The target is a Tox-REase-5 domain-containing protein from Pseudomonadota.

Target sequence: MAGTASLSGDTPKEDSKATPDVRALPRTGESCKKCPPESGAKIRRNHGVNWNAYRYQARITGFAFDTEECRWSDEWNWLGIDFDGFQPGECLLQETKGNYDQFLDGSIPKADKFFKGFDSMEATAIRQSAAVRANPPARLMWYFQTPLARQRMLTVLRRLGITSILQP

Starting minibinder: MKEFLKALLEYYGTEENLAEQLDELLKDAEFDEVFGPEDEEDIEDFDIARDFYEATGDPLALARKMKEIVEQ

The predicted pose of the binder on its target:
Amino acid sequence: MAGTASLSGDTPKEDSKATPDVRALPRTGESCKKCPPESGAKIRRNHGVNWNAYRYQARITGFAFDTEECRWSDEWNWLGIDFDGFQPGECLLQETKGNYDQFLDGSIPKADKFFKGFDSMEATAIRQSAAVRANPPARLMWYFQTPLARQRMLTVLRRLGITSILQP
Amino acid sequence: MKEFLKALLEYYGTEENLAEQLDELLKDAEFDEVFGPEDEEDIEDFDIARDFYEATGDPLALARKMKEIVEQ
């Protein structure tokens, strides 16, 4: 169970974790086993406006973002690598992907020739996987808002040992 | 390339909406990691857009530049 069943679930468990009473139990720091991503740091990343992407990121990770102007988001930097979030009780690093299906479903003609964003996602996944695999028991999950983008990346993510979930 | 940029503009409807998507695509990536030309005919328009974004760092300005390129 130790987080694996929770992470493999397709349920919206993130909302149910809002109860503070669960926090009364020893959650992370009482483990006999180190969680290496805890050596990272929460950073505030400045960015341009993208309400869909950054609301999604904040919803999945529980990290703060600029709800007034959408100009910054809190993220997790570990070993010089940026992750969208981190859940220390589960030793789980998180990456979120908003709307990308428009580049795969024919809505934008010529995207197959001019859009390279899925190759860019693969490069990110490679860097993240290398850090996570070198540092057990760290885990990594990718959350996709839309289904075709997940399908497009699934073979790459499985090869890299990255769990992914469709969570709108 | 003009066909692709036109399709982006039509899909998102406004430069502001396109800029939101451009910001997400480019937050952790260089322009040429997200977009690339298909043929030699596309290289000039690609270079115009890439160089403009590298100079400004502004997704909304880039969306407007893309519209300008389409309208040439």

Every structure and binding outcome here was computed, and none was measured.

The first mutant was A7D/G36V. The binder's A7, in helix 1, rested against the target's I108 and P109, while G36, in a loop, made a backbone hydrogen bond with the target's F114. Edited this way, the binder was predicted to bind less strongly, so the starting design remained the baseline. D7 kept both neighbors, and V36 added contacts with F114 and K116. A charge beside nonpolar residues may have been costly, but the two mutations could not be judged separately.

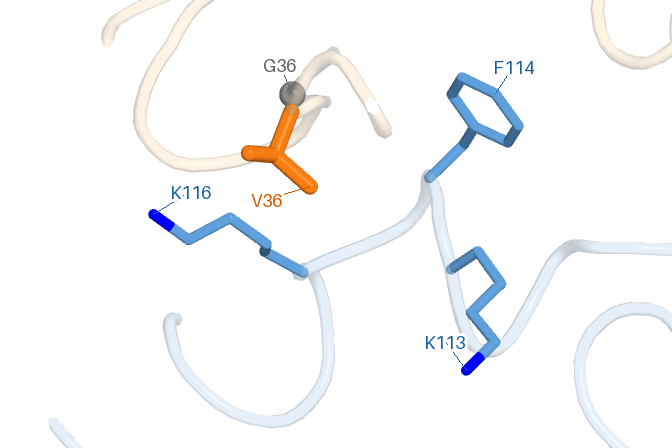
G36V near the target's K113, F114 and K116, with the old side chain gray, the new one orange and target residues blue. Dashes in these pictures mark polar contacts in a single prediction; the discussion ignores those that don't recur across predictions.

Next came E3R/Y12R/F35L. In helix 1, E3 formed a salt bridge with the target's K110 and Y12 hydrogen-bonded to its Q102; the loop residue F35 only grazed target residues 114 to 116. With these mutations in place, the binder appeared to fall far behind the baseline in predicted binding. It could not be placed reliably on the target. Turning an attraction to K110 into a repulsion was one plausible cause, and losing the tyrosine another.

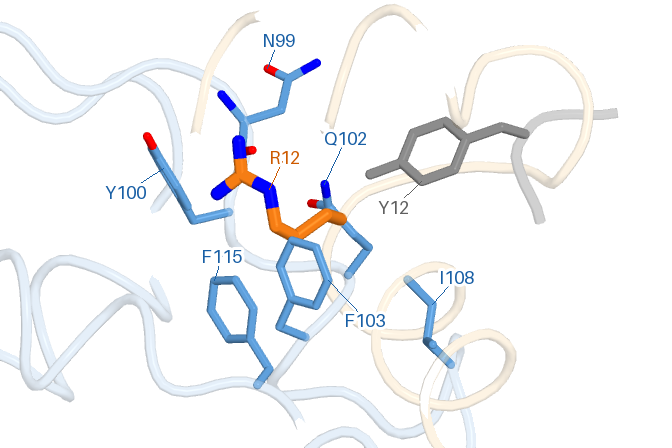
Y12R overlaid on the baseline pose, near the target's Q102, F103 and I108.

L25A/E38Y changed a helix 2 leucine lying against the target's Y100 and F115, and a loop glutamate touching its K113 and F114. The pair made the binder less sticky in the prediction. A25 hardly reached the two rings, Y38 touched only F114, and the binder's K27 now sat near the like-charged target residue R45. Thinner packing may have contributed, at least in this version of the binder.

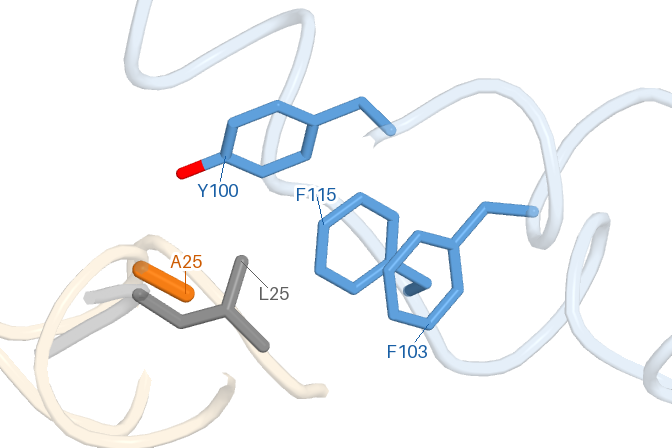
L25A beside the target's Y100, F103 and F115.

L5F/G36V paired a helix 1 position that had no lasting target contact with the glycine whose backbone bonded to the target's F114. In a word, the prediction was better, and this mutant became the baseline. F5 made no lasting contact either, but V36 kept the backbone bond and added packing against F114 and K116. The binder's E38 also gained a salt bridge to K113, while A7 lost touch with I108. Valine probably covered surface that glycine left bare, although F5 could have helped through the binder's fold.

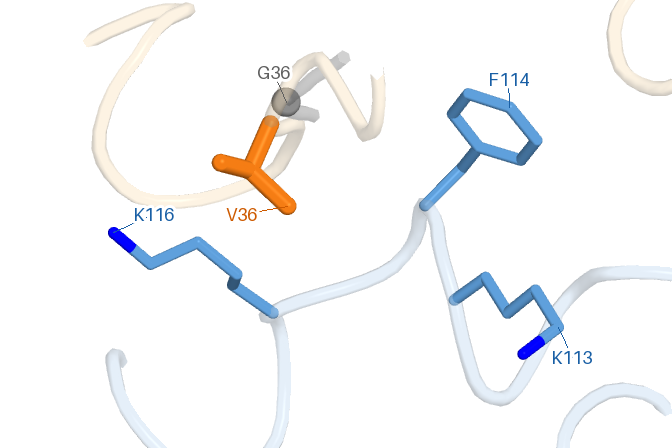
G36V with the target's K113, F114 and K116.

In M1F/Q21D/E38I, the old M1 touched the target's F114, Q21 in helix 2 hydrogen-bonded to Q102 and leaned on F103, and E38 paired with K113. This variant showed greatly reduced predicted binding. F1 still touched F114, and I38 kept its packing without the salt bridge. D21 bonded to the target's N50 and Q102 but lost F103, so a short, charged side chain may have suited this partly aromatic spot poorly.

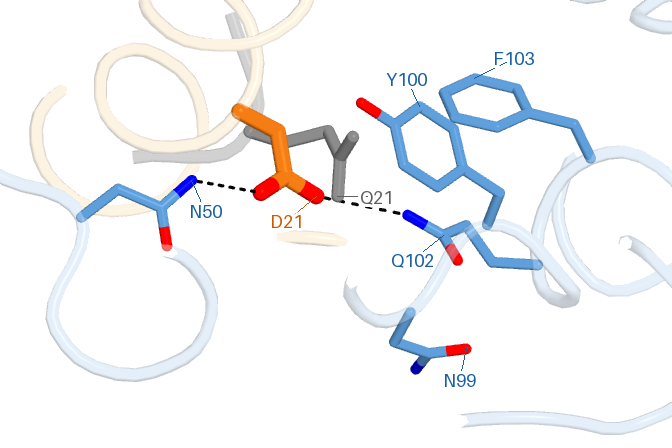
Q21D among the target's N50, Q102 and F103.

D28P/D42K removed two aspartates. D28, just after helix 2, formed a salt bridge with the target's R45 while sitting near its acidic D82 and E95; D42, in helix 3, touched F114. So edited, the binder was expected to bind far less strongly. No dependable complex emerged. Proline may have distorted the loop, or lysine may have been unwelcome near the lysine-rich stretch around F114.

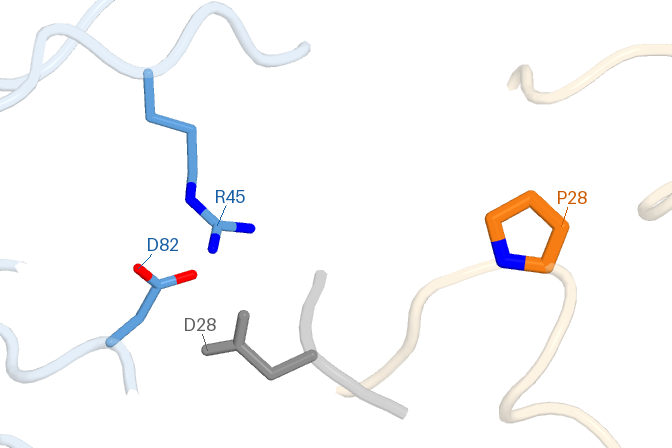
D28P overlaid on the baseline pose, with the target's R45 and D82.

F4L/E20K altered both of the first two helices. F4 nestled among the target's I108, K110, A111 and F114, and E20 touched N50 and bonded to it through the backbone. With both mutations in place, the binder lagged far behind the baseline in computed binding. L4 reached only F114, K20 lay along V49, N50 and W51, and the binder's K27 and D28 lost their bonds to R45. Leucine seemed too small for the space the ring had filled, though E20K may have shared the blame.

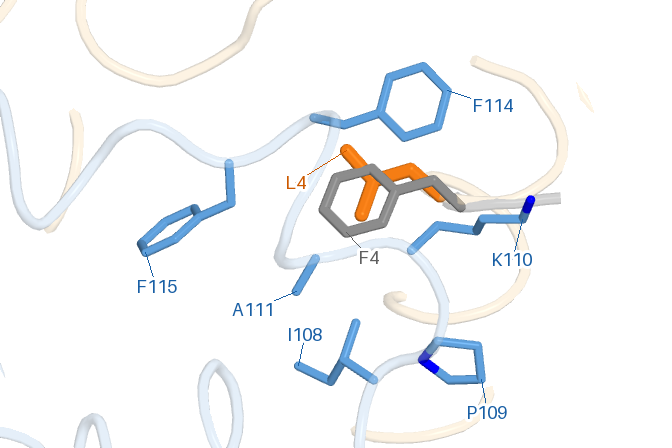
F4L amid the target's I108, K110, A111 and F114.

Y11Q/Y12W replaced neighboring tyrosines in helix 1. Y11 covered the target's Q102, S107 and I108, and Y12 hydrogen-bonded to Q102. The swap left the binder much less sticky in the model. Q11 lost S107, and W12 lay against Q102, F103 and I108 without the hydrogen bond. The binder's Q21 also lost its bond to Q102, and the links to R45 disappeared. Extra nonpolar contact apparently could not replace the polar pairing around Q102.

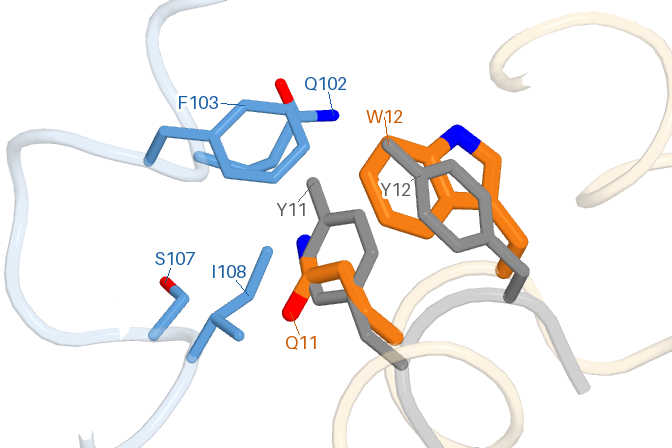
Y11Q and Y12W beside the target's Q102, F103, S107 and I108.

In A7G/D23A/K65M, the old A7 touched the target's P109, D23 in helix 2 hydrogen-bonded to the G48 backbone and to Y54, and K65 in helix 4 had no regular contact. The one-word verdict on predicted binding was neutral, and the baseline stayed. G7 and A23 only brushed the target, and M65 made no regular contact. The binder's E20 traded its N50 bond for contact with W51, E24 bonded to N50, and K27 met H47 as the R45 links vanished. These gains and losses may have canceled out.

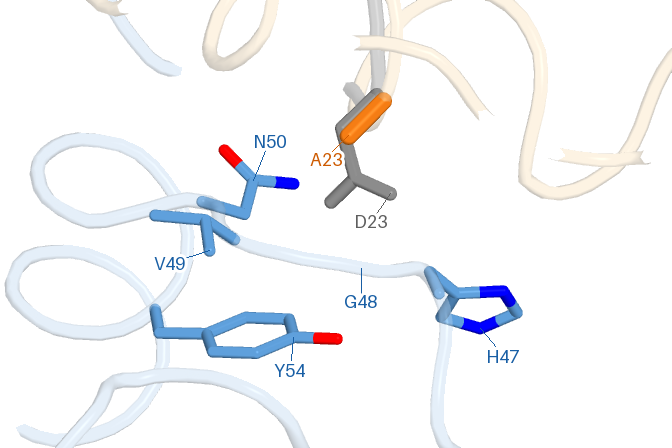
D23A next to the target's H47, G48, V49, N50 and Y54.

E20K/E24H/A29G changed E20, bonded to the target's N50; E24, which touched A53 and Y100 and bonded to the G98 backbone; and A29, which skimmed S120. The variant showed reduced binding in the prediction. K20 and H24 both met W51, H24 bonded to Y100, and G29 had no lasting contact. The binder's Q21 lost both Q102 and F103, suggesting that the new side chains had unsettled helix 2.

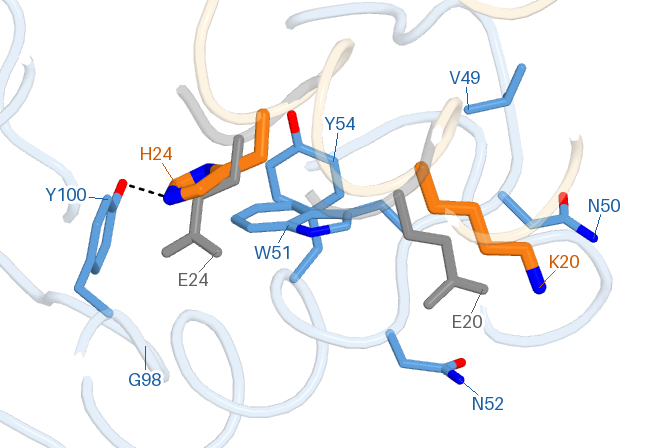
E24H and E20K near the target's N50, W51, G98 and Y100.

D23A/E38Y combined two earlier mutations. D23 was bonded to the target's G48 and Y54, and E38 had its salt bridge to K113. With these edits the binder was predicted to bind more strongly, and it became the baseline. A23 made only glancing contact, while Y38 lay against K113 and F114. The binder's E20 gained a bond to the W51 backbone and E24 one to N50, though the R45 links were lost. A smaller residue 23 may have let helix 2 settle differently, while tyrosine offered a broad face to F114. Neither was tested alone.

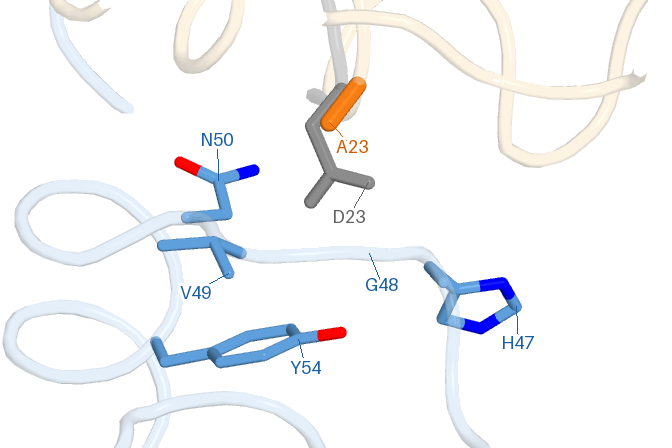
D23A against the target's H47 to N50 loop and Y54.

A7D/L25A/V36F followed. A7 touched the target's P109, L25 its Y100 and F115, and V36 its F114 and K116. With all three in place, the binder appeared to outbind the baseline in the model, and replaced it. D7 still touched P109, A25 scarcely reached the rings, and F36 kept the backbone bond to F114 while resting on K116. The binder's E24 exchanged its bonds to N50 and Y100 for one to the G98 backbone, and F4 lost K110.

A7D and L25A had each been part of a losing mutant, so either their effects depended on context or F36 outweighed them. An aromatic ring can lie well along a lysine's carbon chain, but the contacts did not clearly explain the gain.

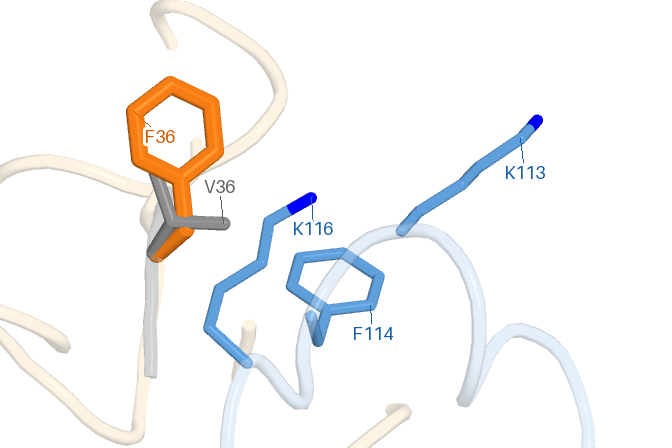
V36F with the target's K113, F114 and K116.

K27Q/D28S targeted the end of helix 2. K27 now touched the target's H47 and formed salt bridges with E75 and D84, while D28 sat near the like-charged D82. The pair made the binder far less sticky, by prediction. It adopted a different pose, with Q27 making backbone bonds to N52 and A53, and S28 bonding to N52 and N99. Losing the lysine probably removed an anchor, and relieving the repulsion at D28 did not compensate.

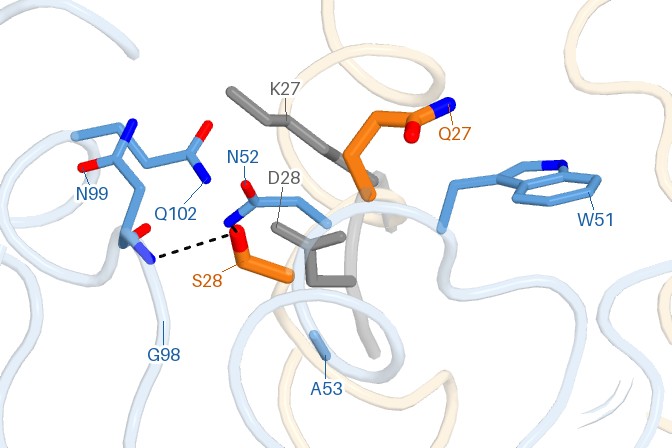
D28S and K27Q near the target's N52, A53 and N99, with the old binder overlaid on the new pose.

K27E/D28R/F36M reversed the charges of those same two residues, which faced the target's acidic side chains, and replaced the ring resting on its K116. Summed up briefly, the prediction was much worse. The model found no trustworthy placement. Although arginine might have suited D82, a glutamate facing E75 and D84 would likely have been repelled.

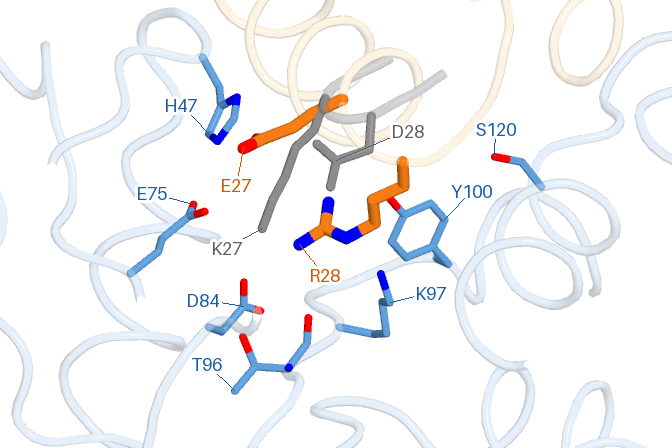
K27E and D28R overlaid on the baseline pose, near the target's H47, E75 and D84.

A23V/E24D was a more conservative pair. A23 touched the target's G48, and E24 touched A53 and Y100 while bonding to G98. The variant showed essentially unchanged predicted binding, and the baseline was kept. V23 reached H47, G48 and N50, and both D24 and the backbone of the binder's A25 bonded to Y100. K27 lost its bridge to E75 but kept D84. The new contacts seemed to offset the lost ones.

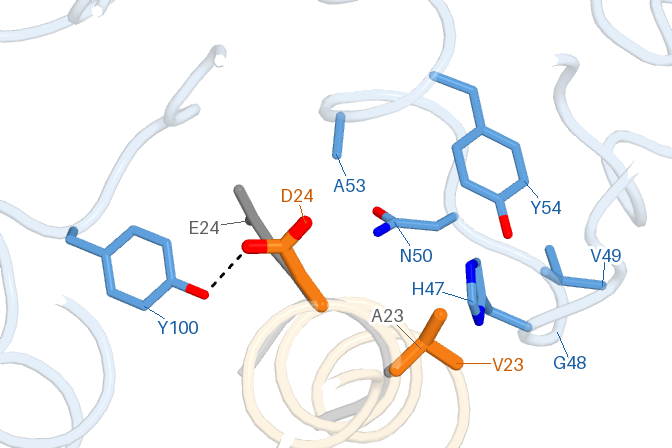
E24D and A23V with the target's H47, G48, N50, A53 and Y100.

E20R/Q21L/A25I reworked helix 2. E20 bonded to the target's N50 and W51, Q21 bonded to Q102 and touched F103, and A25 sat just short of Y100 and F115. Changed in this way, the binder was computed to bind far less strongly. It took another pose, in which R20 had no lasting contact, L21 only skimmed I108, and I25 met Q102, F103 and I108. The lost hydrogen bonds had probably helped hold the helix in position.

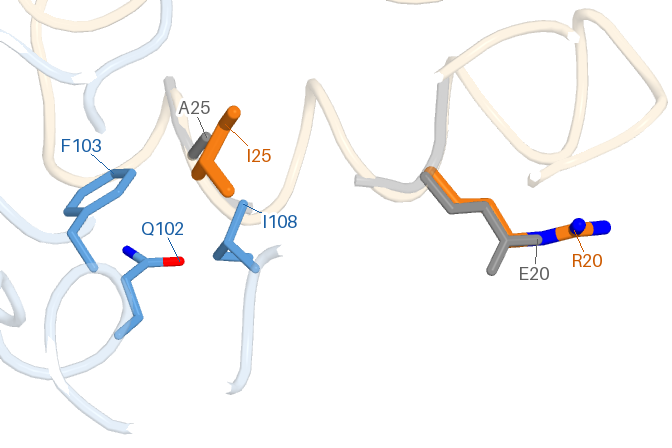
A25I and E20R with the target's Q102, F103 and I108, the old binder overlaid on the new pose.

K27L/D42Y replaced the lysine bridging to the target's E75 and D84, along with the aspartate touching its F114. With these in place, the binder fell well short of the baseline, a large predicted loss. L27 still touched H47 and Y42 still touched F114, but both salt bridges were gone, as was A23's contact with G48. This suggested that the charge of K27 mattered more than its packing.

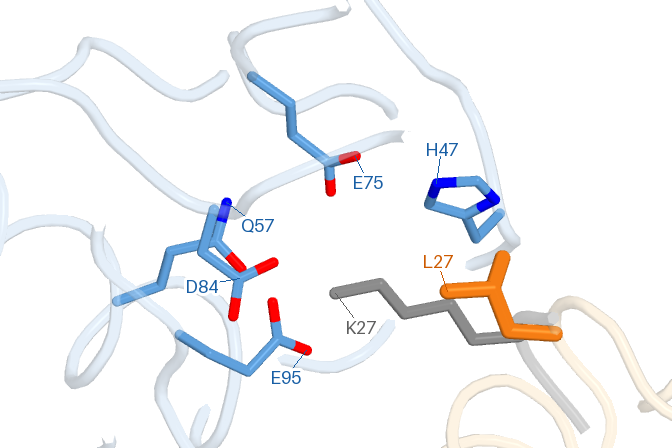
K27L facing the target's H47, E75 and D84.

K27E/Y38T changed that bridging lysine again, together with the tyrosine lying against the target's K113 and F114. The modelled binder became much less sticky. Its pose shifted, E27 made backbone bonds to N52 and A53, T38 only brushed F114, and E20 lost its bond to W51. Charge repulsion and the missing ring could both have contributed.

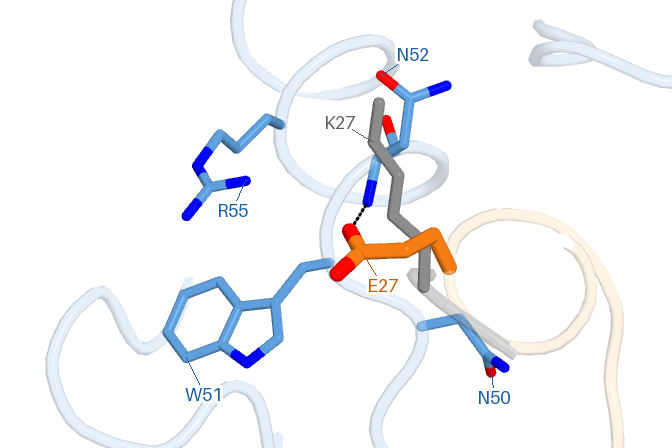
K27E near the target's N50, W51, N52 and R55, with the old binder overlaid on the new pose.

V34D/Y38D put two acids in the binder's loop. V34 rested on the target's F115 and made a backbone bond with K116, and Y38 covered K113 and F114. The short version of the prediction was far worse. The binder had no reliable position on the target. Despite the nearby lysines, aspartates were probably poor covers for two phenylalanines.

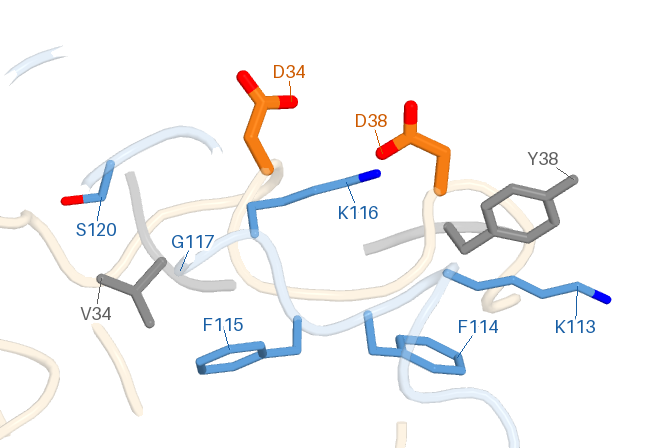
V34D and Y38D overlaid on the baseline pose, near the target's K113, F114, F115 and K116.

The best design overall was the baseline established by A7D/L25A/V36F, which differed from the start by L5F/A7D/D23A/L25A/G36F/E38Y. It was predicted to bind far better than the starting design, with a confidently modelled interface.

Final sequence: MKEFFKDLLEYYGTEENLAEQLAEALKDAEFDEVFFPYDEEDIEDFDIARDFYEATGDPLALARKMKEIVEQ

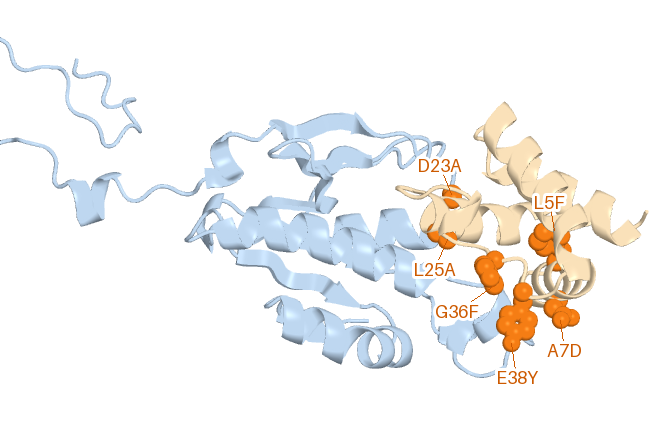
The final complex, with the target pale blue, the binder pale orange and side chains that differ from the start as orange spheres.

Because mutations always came in groups, the lessons for single positions are inferences. The predictions favored covering the target's nonpolar surface from I108 to K116 with rings and other hydrophobic side chains. On the binder, that meant phenylalanine at 4, tyrosine at 11, valine at 34, and aromatics at 36 and 38, with the backbones of 34 and 36 bonded to the target's K116 and F114.

They also favored specific polar partners: the binder's Y12 and Q21 for the target's Q102, E20 beside N50 and W51, and above all K27 facing the acidic E75 and D84. Every mutant that replaced that lysine fared far worse. Binder positions 23 and 24 were more forgiving, accepting alanine or valine and glutamate or aspartate, respectively, and the link to the target's R45 proved dispensable. The changes to avoid, on these predictions, were neutralizing or reversing K27, putting a basic residue at 20, shrinking F4, stripping the hydrogen bonds to Q102, and placing aspartates over F114 and F115.